# Shaping a minibinder against dTDP-4-dehydrorhamnose 3,5-epimerase

Target, a bacterial dTDP-4-dehydrorhamnose 3,5-epimerase: MINKKYLKKTETQNYKNKNNIEGVKVISLKRFLDCGGSFSEIMRVSKGIPVEFKGFDLKQINYSEILPGAIKAGHYHFNQDDIWFVPPSSRALVGLKDLREGSKTYDVVQRLIMGDGQASLLFIPRGVLHGVANLWQKPSSLIYFVNQNFDADKPDEHRLSQEEFGEGFWEIAKG

Starting binder, 64 residues: MTKEEAARALAELDARNERTVAEFTKLNDKAETDEEAREVFDLWWPPSRRYEAIRDELRKLAGI

Here is the predicted structure of the unmutated complex.
Amino acid sequence: MINKKYLKKTETQNYKNKNNIEGVKVISLKRFLDCGGSFSEIMRVSKGIPVEFKGFDLKQINYSEILPGAIKAGHYHFNQDDIWFVPPSSRALVGLKDLREGSKTYDVVQRLIMGDGQASLLFIPRGVLHGVANLWQKPSSLIYFVNQNFDADKPDEHRLSQEEFGEGFWEIAKG
Amino acid sequence: MTKEEAARALAELDARNERTVAEFTKLNDKAETDEEAREVFDLWWPPSRRYEAIRDELRKLAGI
């Protein structure tokens, strides 16, 4: 009979149960293929509210391009929640860290790849530190949905250094 | 509480939160180091957590 301690050591990665920050959501989007390509609904909206994200008052949709080698990391918001989309034809490394004391996942760091043949939405609640990096040789595209309009005079974007995610986080990991 | 009362209470709650966020933004603009910025975050988060809990309850009562 295998020892319970040994069984825990032999368990494979379980992406659903490890490094998932409380309140962060990943929703897989369907891709409908035909002879001309593919179609996906990204976000269905009713009365300004995305139907998959009740309580999210959609106010603005942004596009960001991330050049090869760029790291845009260590951001958080006081009043903004984000929903991120990286097109399947693109690729980005995403980092999240839960700075919210009292959360069940306080100090948890989450690392994920978005795009790269997959279509998904990532919901990032306020108070979760986030960043995006392009570790590849083509520009990366990020489309994101927010619950407030940008105010250039008083932006709700606050920073911590990218080192908050830990040593080596933004490097290509050895497999 | 009626749906109309909940909606009015929610609007008042959101307006107070907007003012609180503006004050924390001012404090954060003065932060020069990660340690100072993290201190502002730690002051902001507890009241924001309470705001979110009340907001979520009021949204349910208002039917939104």
């Amino acid at each position: 009979m295998i020892n319970k301690k040994y069984l825990k050591k032999t368990e494979t990665q379980n992406y659903k149960n490890k490094n998932n920050i409380e309140g962060v959501k990943v929703i897989s989007l369907k891709r409908f293929l035909d002879c001309g390509g593919s179609f996906s609904e990204i976000m269905r909206v009713s009365k300004g509210i995305p139907v998959e994200f009740k309580g999210f008052d959609l106010k603005q949709i942004n596009y960001s391009e991330i050049l090869p080698g760029a790291i845009k990391a260590g951001h958080y918001h006081f009043n903004q929640d984000d929903i991120w989309f990286v097109p399947p034809s693109s690729r980005a490394l995403v980092g999240l860290k839960d700075l919210r004391e009292g959360s069940k996942t306080y100090d948890v760091v989450q690392r994920l790849i978005m795009g790269d043949g997959q279509a998904s939405l990532l919901f990032i609640p306020r108070g979760v530190l986030h960043g995006v990096a392009n570790l590849w040789q083509k520009p990366s595209s990020l489309i994101y949905f927010v619950n407030q309009n940008f105010d250039a005079d008083k932006p709700d974007e606050h920073r911590l250094s990218q080192e908050e995610f830990g040593e080596g986080f933004w490097e290509i990991a050895k497999g | 509480m009626t749906k109309e009362e909940a909606a009015r209470a929610l609007a008042e709650l959101d307006a107070r939160n907007e003012r609180t966020v503006a004050e924390f933004t001012k404090l954060n603009d003065k932060a020069e180091t990660d340690e100072e910025a993290r201190e502002v975050f730690d002051l902001w988060w507890p009241p924001s957590r309470r705001y979110e809990a009340i907001r979520d309850e009021l949204r349910k009562l208002a039917g939104i």

The binder's first helix lies against target Y76, F78, N79 and H158. Its second reaches target L160, S161 and E164, the stretch from L99 to G102, R126 and D57. Each round changes the template, meaning the best design so far, and is compared with it. All structures and outcomes here are model predictions, untested by experiment.

## Round 1

Binder A37 grazes target Y76, R159 and L160, while W44 packs against F78, R126 and G127. What does A37N/W44M do?

Result: The pair is computed to be strongly unfavorable, with no reliable pose. Methionine may be a poor substitute for tryptophan's broad ring, though A37N could also contribute.

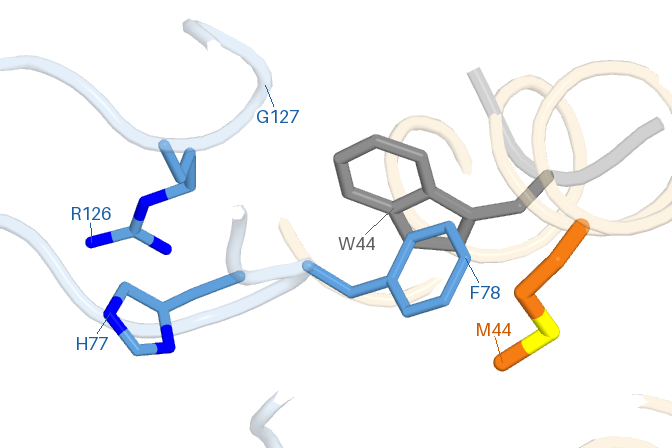
W44M near target F78, R126 and G127, with the old side chain gray, the new one orange and target residues blue. Only one of the repeated predictions is pictured each time, with dashes for its possible hydrogen bonds; the text counts only contacts that most of the models share.

## Round 2

Binder N28 hydrogen-bonds to target Y76 and H158, and D34 to S161. R38 and E52 form salt bridges with target E164 and R126, respectively. How does N28P/D34E/R38V/E52K fare?

Result: It is computed to be highly unfavorable and cannot be placed confidently. Proline may distort the first helix, valine cannot form a salt bridge, and lysine would face an arginine.

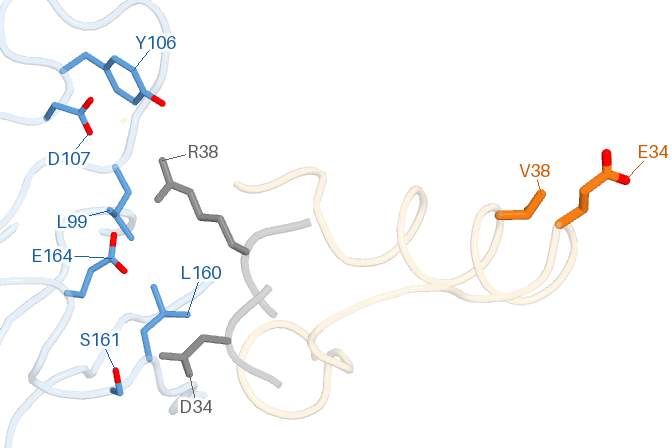
R38V and D34E laid onto the template's pose, near target Y106, S161 and E164.

## Round 3

Binder D42 makes no lasting contact with the target. Does D42K matter?

Result: This single change is computed to be strongly favorable and enters the template. K42 only brushes target E101, and binder R38 now approaches the like-charged target K97. These contacts hardly explain the gain, but a positive charge probably suits the neighborhood of E101 better than a negative one.

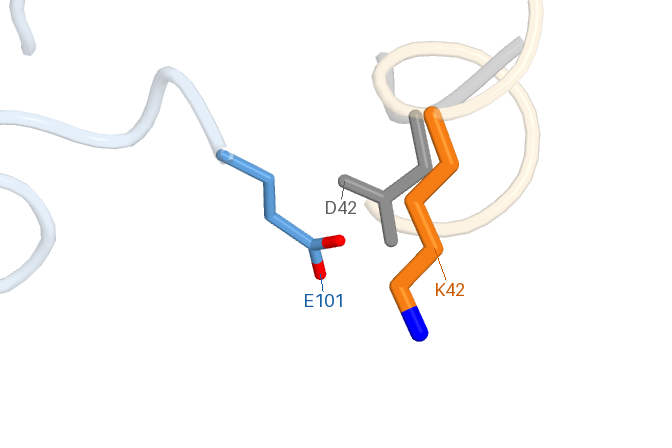
D42K beside target E101.

## Round 4

Binder N28 rests on target F78 and H158 and hydrogen-bonds to the latter; D56 has no regular partner. What follows from N28E/D56E?

Result: The outcome is computed to be very unfavorable, and no dependable pose emerges. Position 28 is the likelier cause, since glutamate may be too long for that spot.

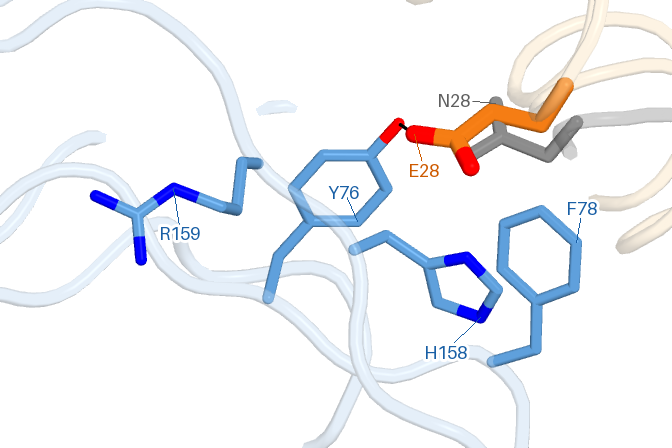
N28E near target Y76, F78 and H158.

## Round 5

Binder K42 lightly touches target E101, and R55 sits near another positive charge, target R126. What is the effect of K42S/R55E?

Result: Together they are computed to be strongly unfavorable, leaving the pose uncertain. Serine gives up the charge beside E101, and glutamate at 55 might be repelled by nearby target D57.

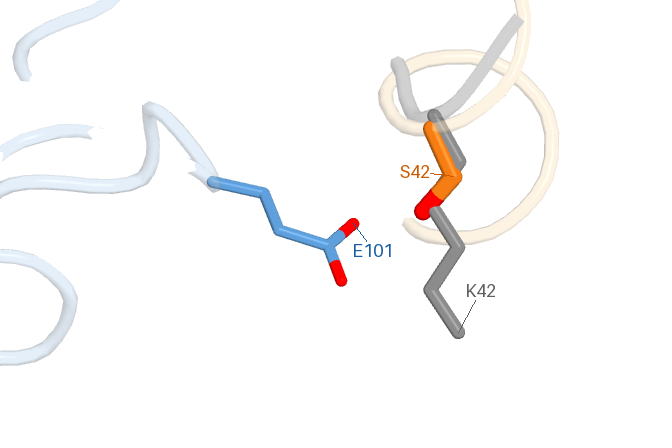
K42S beside target E101.

## Round 6

Binder K26 has no consistent target contact. How does K26I compare?

Result: The change is computed to be about neutral, and the template stays. I26 just grazes target K154, suggesting a position at the rim of the interface.

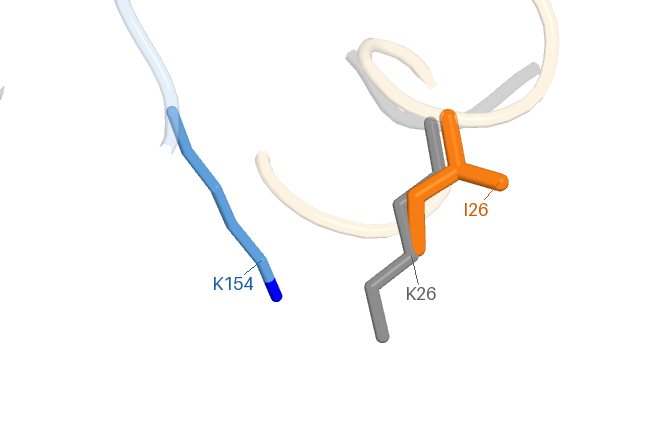
K26I near target K154.

## Round 7

Binder A22 lacks a stable contact, while F24 packs against target F78. What happens with A22D/F24M?

Result: The pair is computed to be favorable and is carried forward. D22 forms a salt bridge with target K154, and M24 still rests on F78, although binder N28 no longer does. The new charge pair is a plausible reason, but neither change is tried alone.

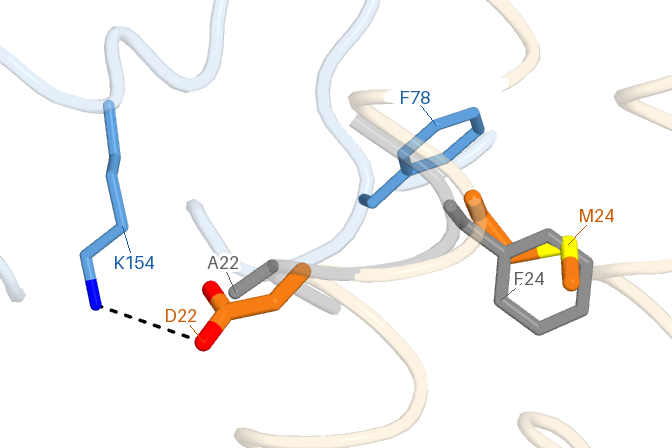
F24M and A22D with target F78 and K154.

## Round 8

Binder F41 lies against target Y76, L99, R100 and G127. W45 packs on R100 and E101 and hydrogen-bonds to the E101 backbone. Where does F41I/W45Y lead?

Result: It leads to a new template, as the pair is computed to be favorable. I41 keeps only Y76 and L99, while Y45 gives up the hydrogen bond but spreads across R100, E101 and G102. Binder N28 regains target Y76 and F78, and R38 bonds to Y106 again. The smaller side chains may let the helices settle more snugly.

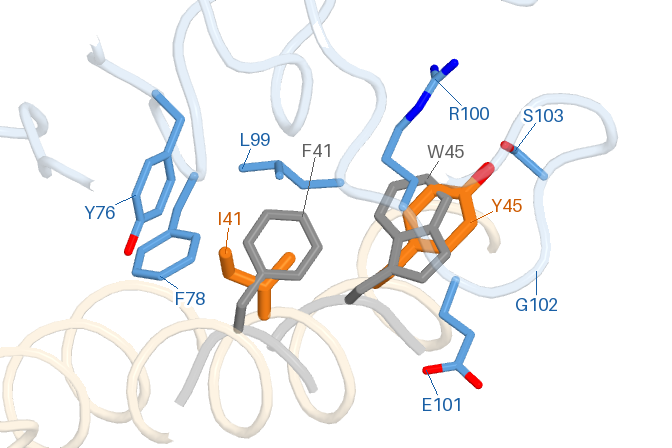
F41I and W45Y among target Y76, L99, R100, E101 and G102.

## Round 9

Binder V21 packs against target F78 and N79, and Y45 covers R100 to G102. How does V21T/Y45W perform?

Result: This variant is computed to be unfavorable. T21 adds a hydrogen bond to N79, but W45 touches only R100, and binder W44 loses its bond to the target's F78 backbone. Tyrosine seems to fit this loop better, although V21T may share the cost.

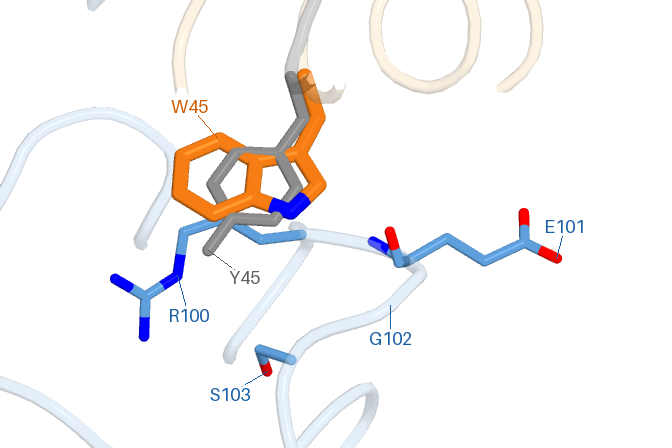
Y45W beside target R100 to S103.

## Round 10

Binder I41 contacts target Y76 and L99, and R55 remains close to R126. What comes of I41V/R55P?

Result: A strongly unfavorable effect is computed, with no trustworthy pose. Proline probably disrupts the second helix, and valine may be too short to fill the space at 41.

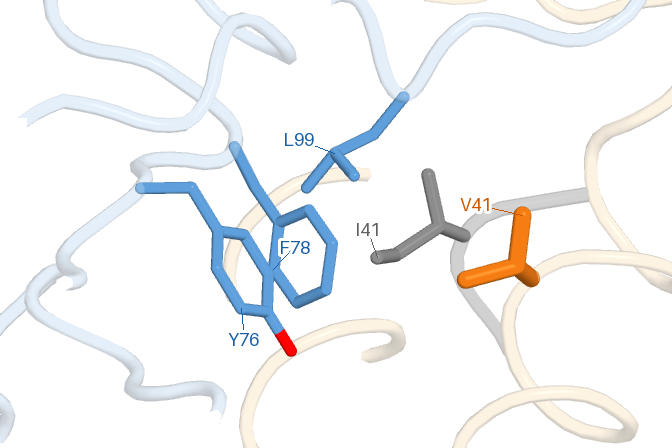
I41V laid onto the template's pose, near target Y76, F78 and L99.

## Round 11

Binder N28 hydrogen-bonds to target Y76 and H158, while Y45 lies along R100 to G102. What does N28G/Y45R bring?

Result: The pair is computed to be very unfavorable. Neither new residue holds a target contact, and binder K42 and W44 lose their links to E101 and the F78 backbone. Binder R49 instead pairs with target E22, suggesting a shifted pose. Glycine has no side chain to bond with, and arginine may be repelled by R100.

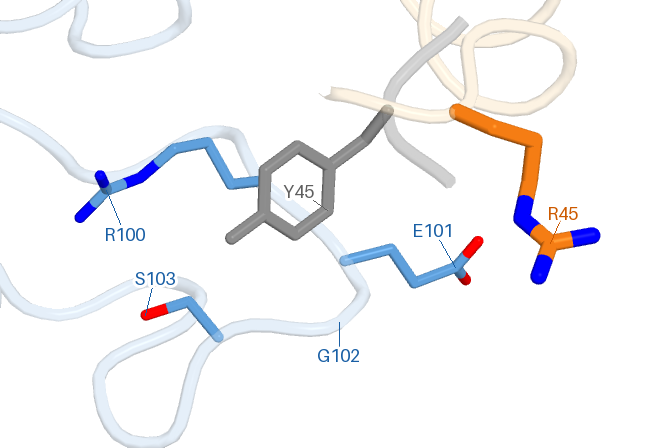
Y45R beside target R100 to S103.

## Round 12

Binder N17 hydrogen-bonds to target N79, and R49 to the G102 backbone. Does N17Q/R49K make a difference?

Result: It is computed to be essentially neutral and is not kept. Q17 preserves the bond to N79, K49 finds no steady partner, and binder D22 adds packing against target K154. The bond to G102 appears dispensable.

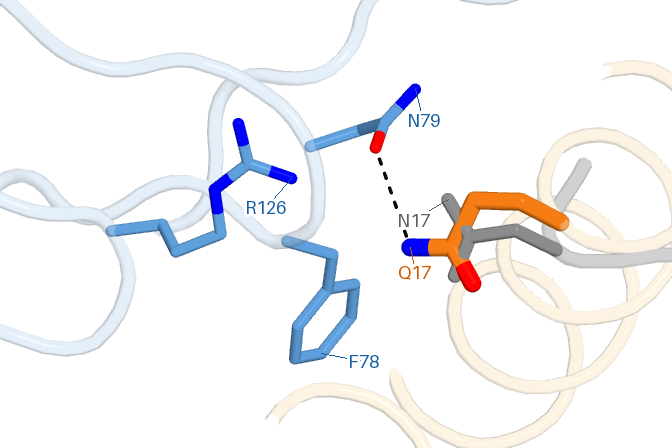
N17Q near target F78 and N79.

## Round 13

Binder T25 rests on target H158, and N28 bonds to Y76 and H158. A37 skims Y76 and L160, while D56 has no lasting contact. How does T25I/N28D/A37K/D56A fare?

Result: The set is computed to be favorable and becomes the template. I25 extends its packing to target D156, and D28 keeps asparagine's contacts. K37 lies on L160 and hydrogen-bonds to the R159 backbone, while A56 stays clear. Binder V40 now meets target F78, and R55 trades R126 for a salt bridge with D57.

No single change can claim the gain. Still, aspartate's fit at 28 suggests that glutamate's trouble in round 4 was length more than charge.

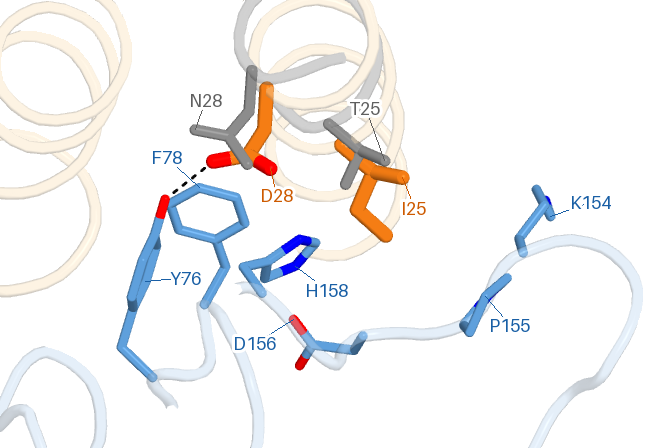
N28D and T25I near target Y76, F78, D156 and H158.

## Round 14

Binder R38 sits near target K97, hydrogen-bonds to Y106 and forms salt bridges with D107 and E164. R49 only grazes G102. What about R38M/R49E?

Result: These changes are computed to be strongly unfavorable. M38 packs on L99 and L160 but makes none of arginine's polar contacts, and E49 approaches the like-charged target E22. Binder K37, V40 and K42 also lose contacts. Nonpolar packing at 38 seems a poor exchange for the salt bridges, though repulsion at 49 may contribute.

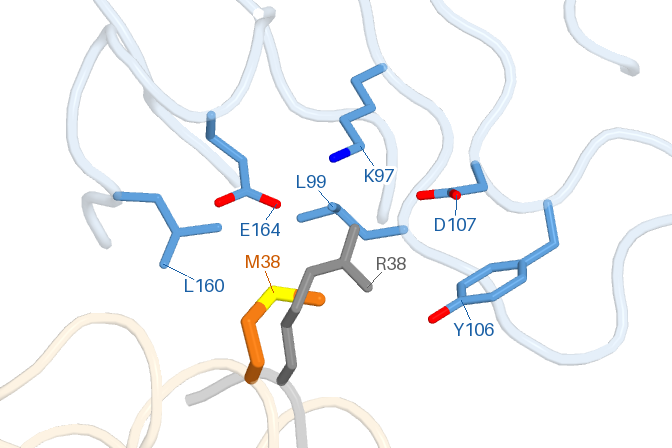
R38M among target L99, Y106, D107, L160 and E164.

## Round 15

Binder I25 packs against target D156 and H158. R55 bonds to the target's G55 backbone and pairs with D57. What does I25E/R55I do?

Result: The computed effect is highly unfavorable. E25 touches F78 but brings a negative charge near D156. I55 loses hold of the target, and binder R59 also parts from D57. Repulsion at one position and lost attraction at the other probably both count.

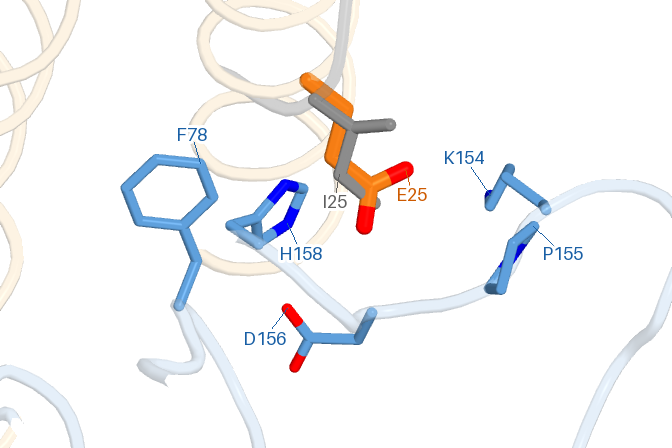
I25E near target F78, D156 and H158.

## Round 16

Binder E52 forms a salt bridge with target R126 but also lies near the acidic D81. How does E52L compare?

Result: It is computed to be roughly neutral, so E52 stays. L52 packs against R126. That packing and relief from D81 may offset the lost salt bridge.

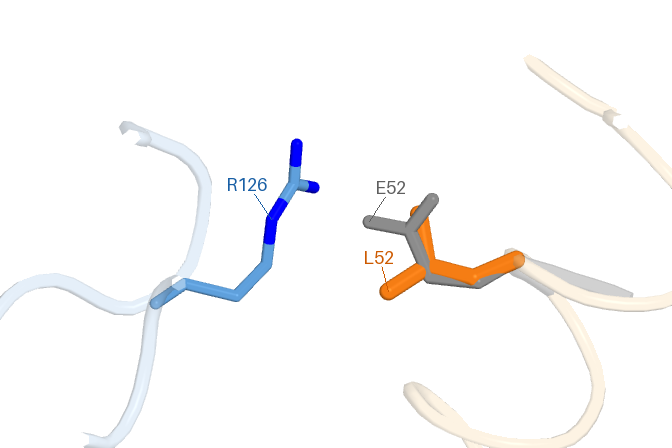
E52L beside target R126.

## Round 17

Binder D28 bonds to target Y76 and H158, and Y45 covers R100 to S103. R49 brushes G102, and E52 pairs with R126. What follows from D28S/Y45K/R49L/E52D?

Result: The combination is computed to be very unfavorable. S28 only skims Y76, F78 and H158, K45 has no steady contact, and L49 meets target E22. D52 loses R126 yet remains near D81. Serine and aspartate are probably too short here, and lysine lacks tyrosine's flat packing surface.

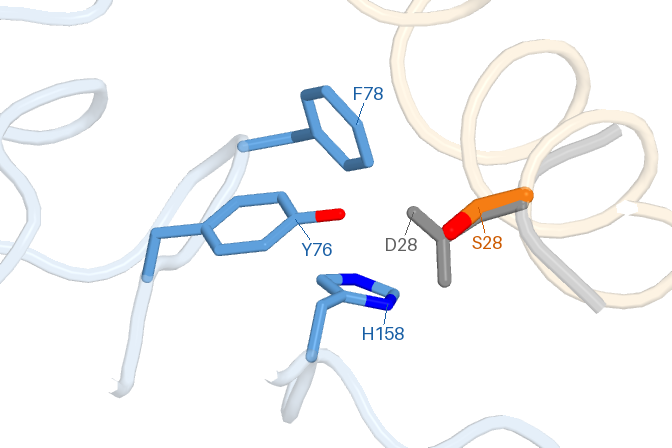
D28S near target Y76, F78 and H158.

## What this target wants from a binder

The best design comes from round 13 and carries A22D/F24M/T25I/N28D/A37K/F41I/D42K/W45Y/D56A. It is computed to be far more favorable than the start, with a confidently predicted interface.

Final binder: MTKEEAARALAELDARNERTVDEMIKLDDKAETDEEKREVIKLWYPPSRRYEAIRAELRKLAGI

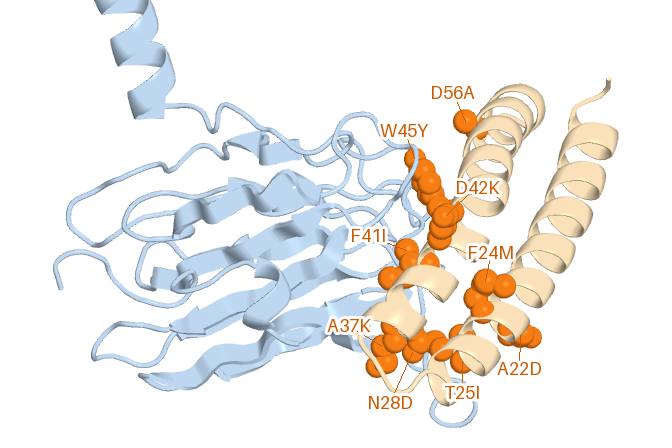
The final complex, with the target pale blue, the binder pale orange and side chains that differ from the start as orange spheres.

The predictions favor nonpolar packing around target F78, supplied by binder V21, M24, V40 and W44, with I25 on H158 and I41 on Y76 and L99. They favor tyrosine at binder 45, along the target loop from R100 to S103, and aspartate or asparagine at 28, sized to bond with Y76 and H158.

Around this core, they favor complementary charges: binder D22 for target K154, R38 for D107 and E164, K42 for E101, and R55 and R59 for D57. Binder D34 and K37 add backbone hydrogen bonds at target S161 and R159. Among the retained changes, only D42K is shown to help on its own. Binder positions 17, 26, 49 and 52 tolerate certain replacements.

On evidence from combined changes, the predictions argue against helical prolines, a longer or much smaller residue at 28, a positive charge at 45, an acid at 25, and giving up the arginines at 38 and 55.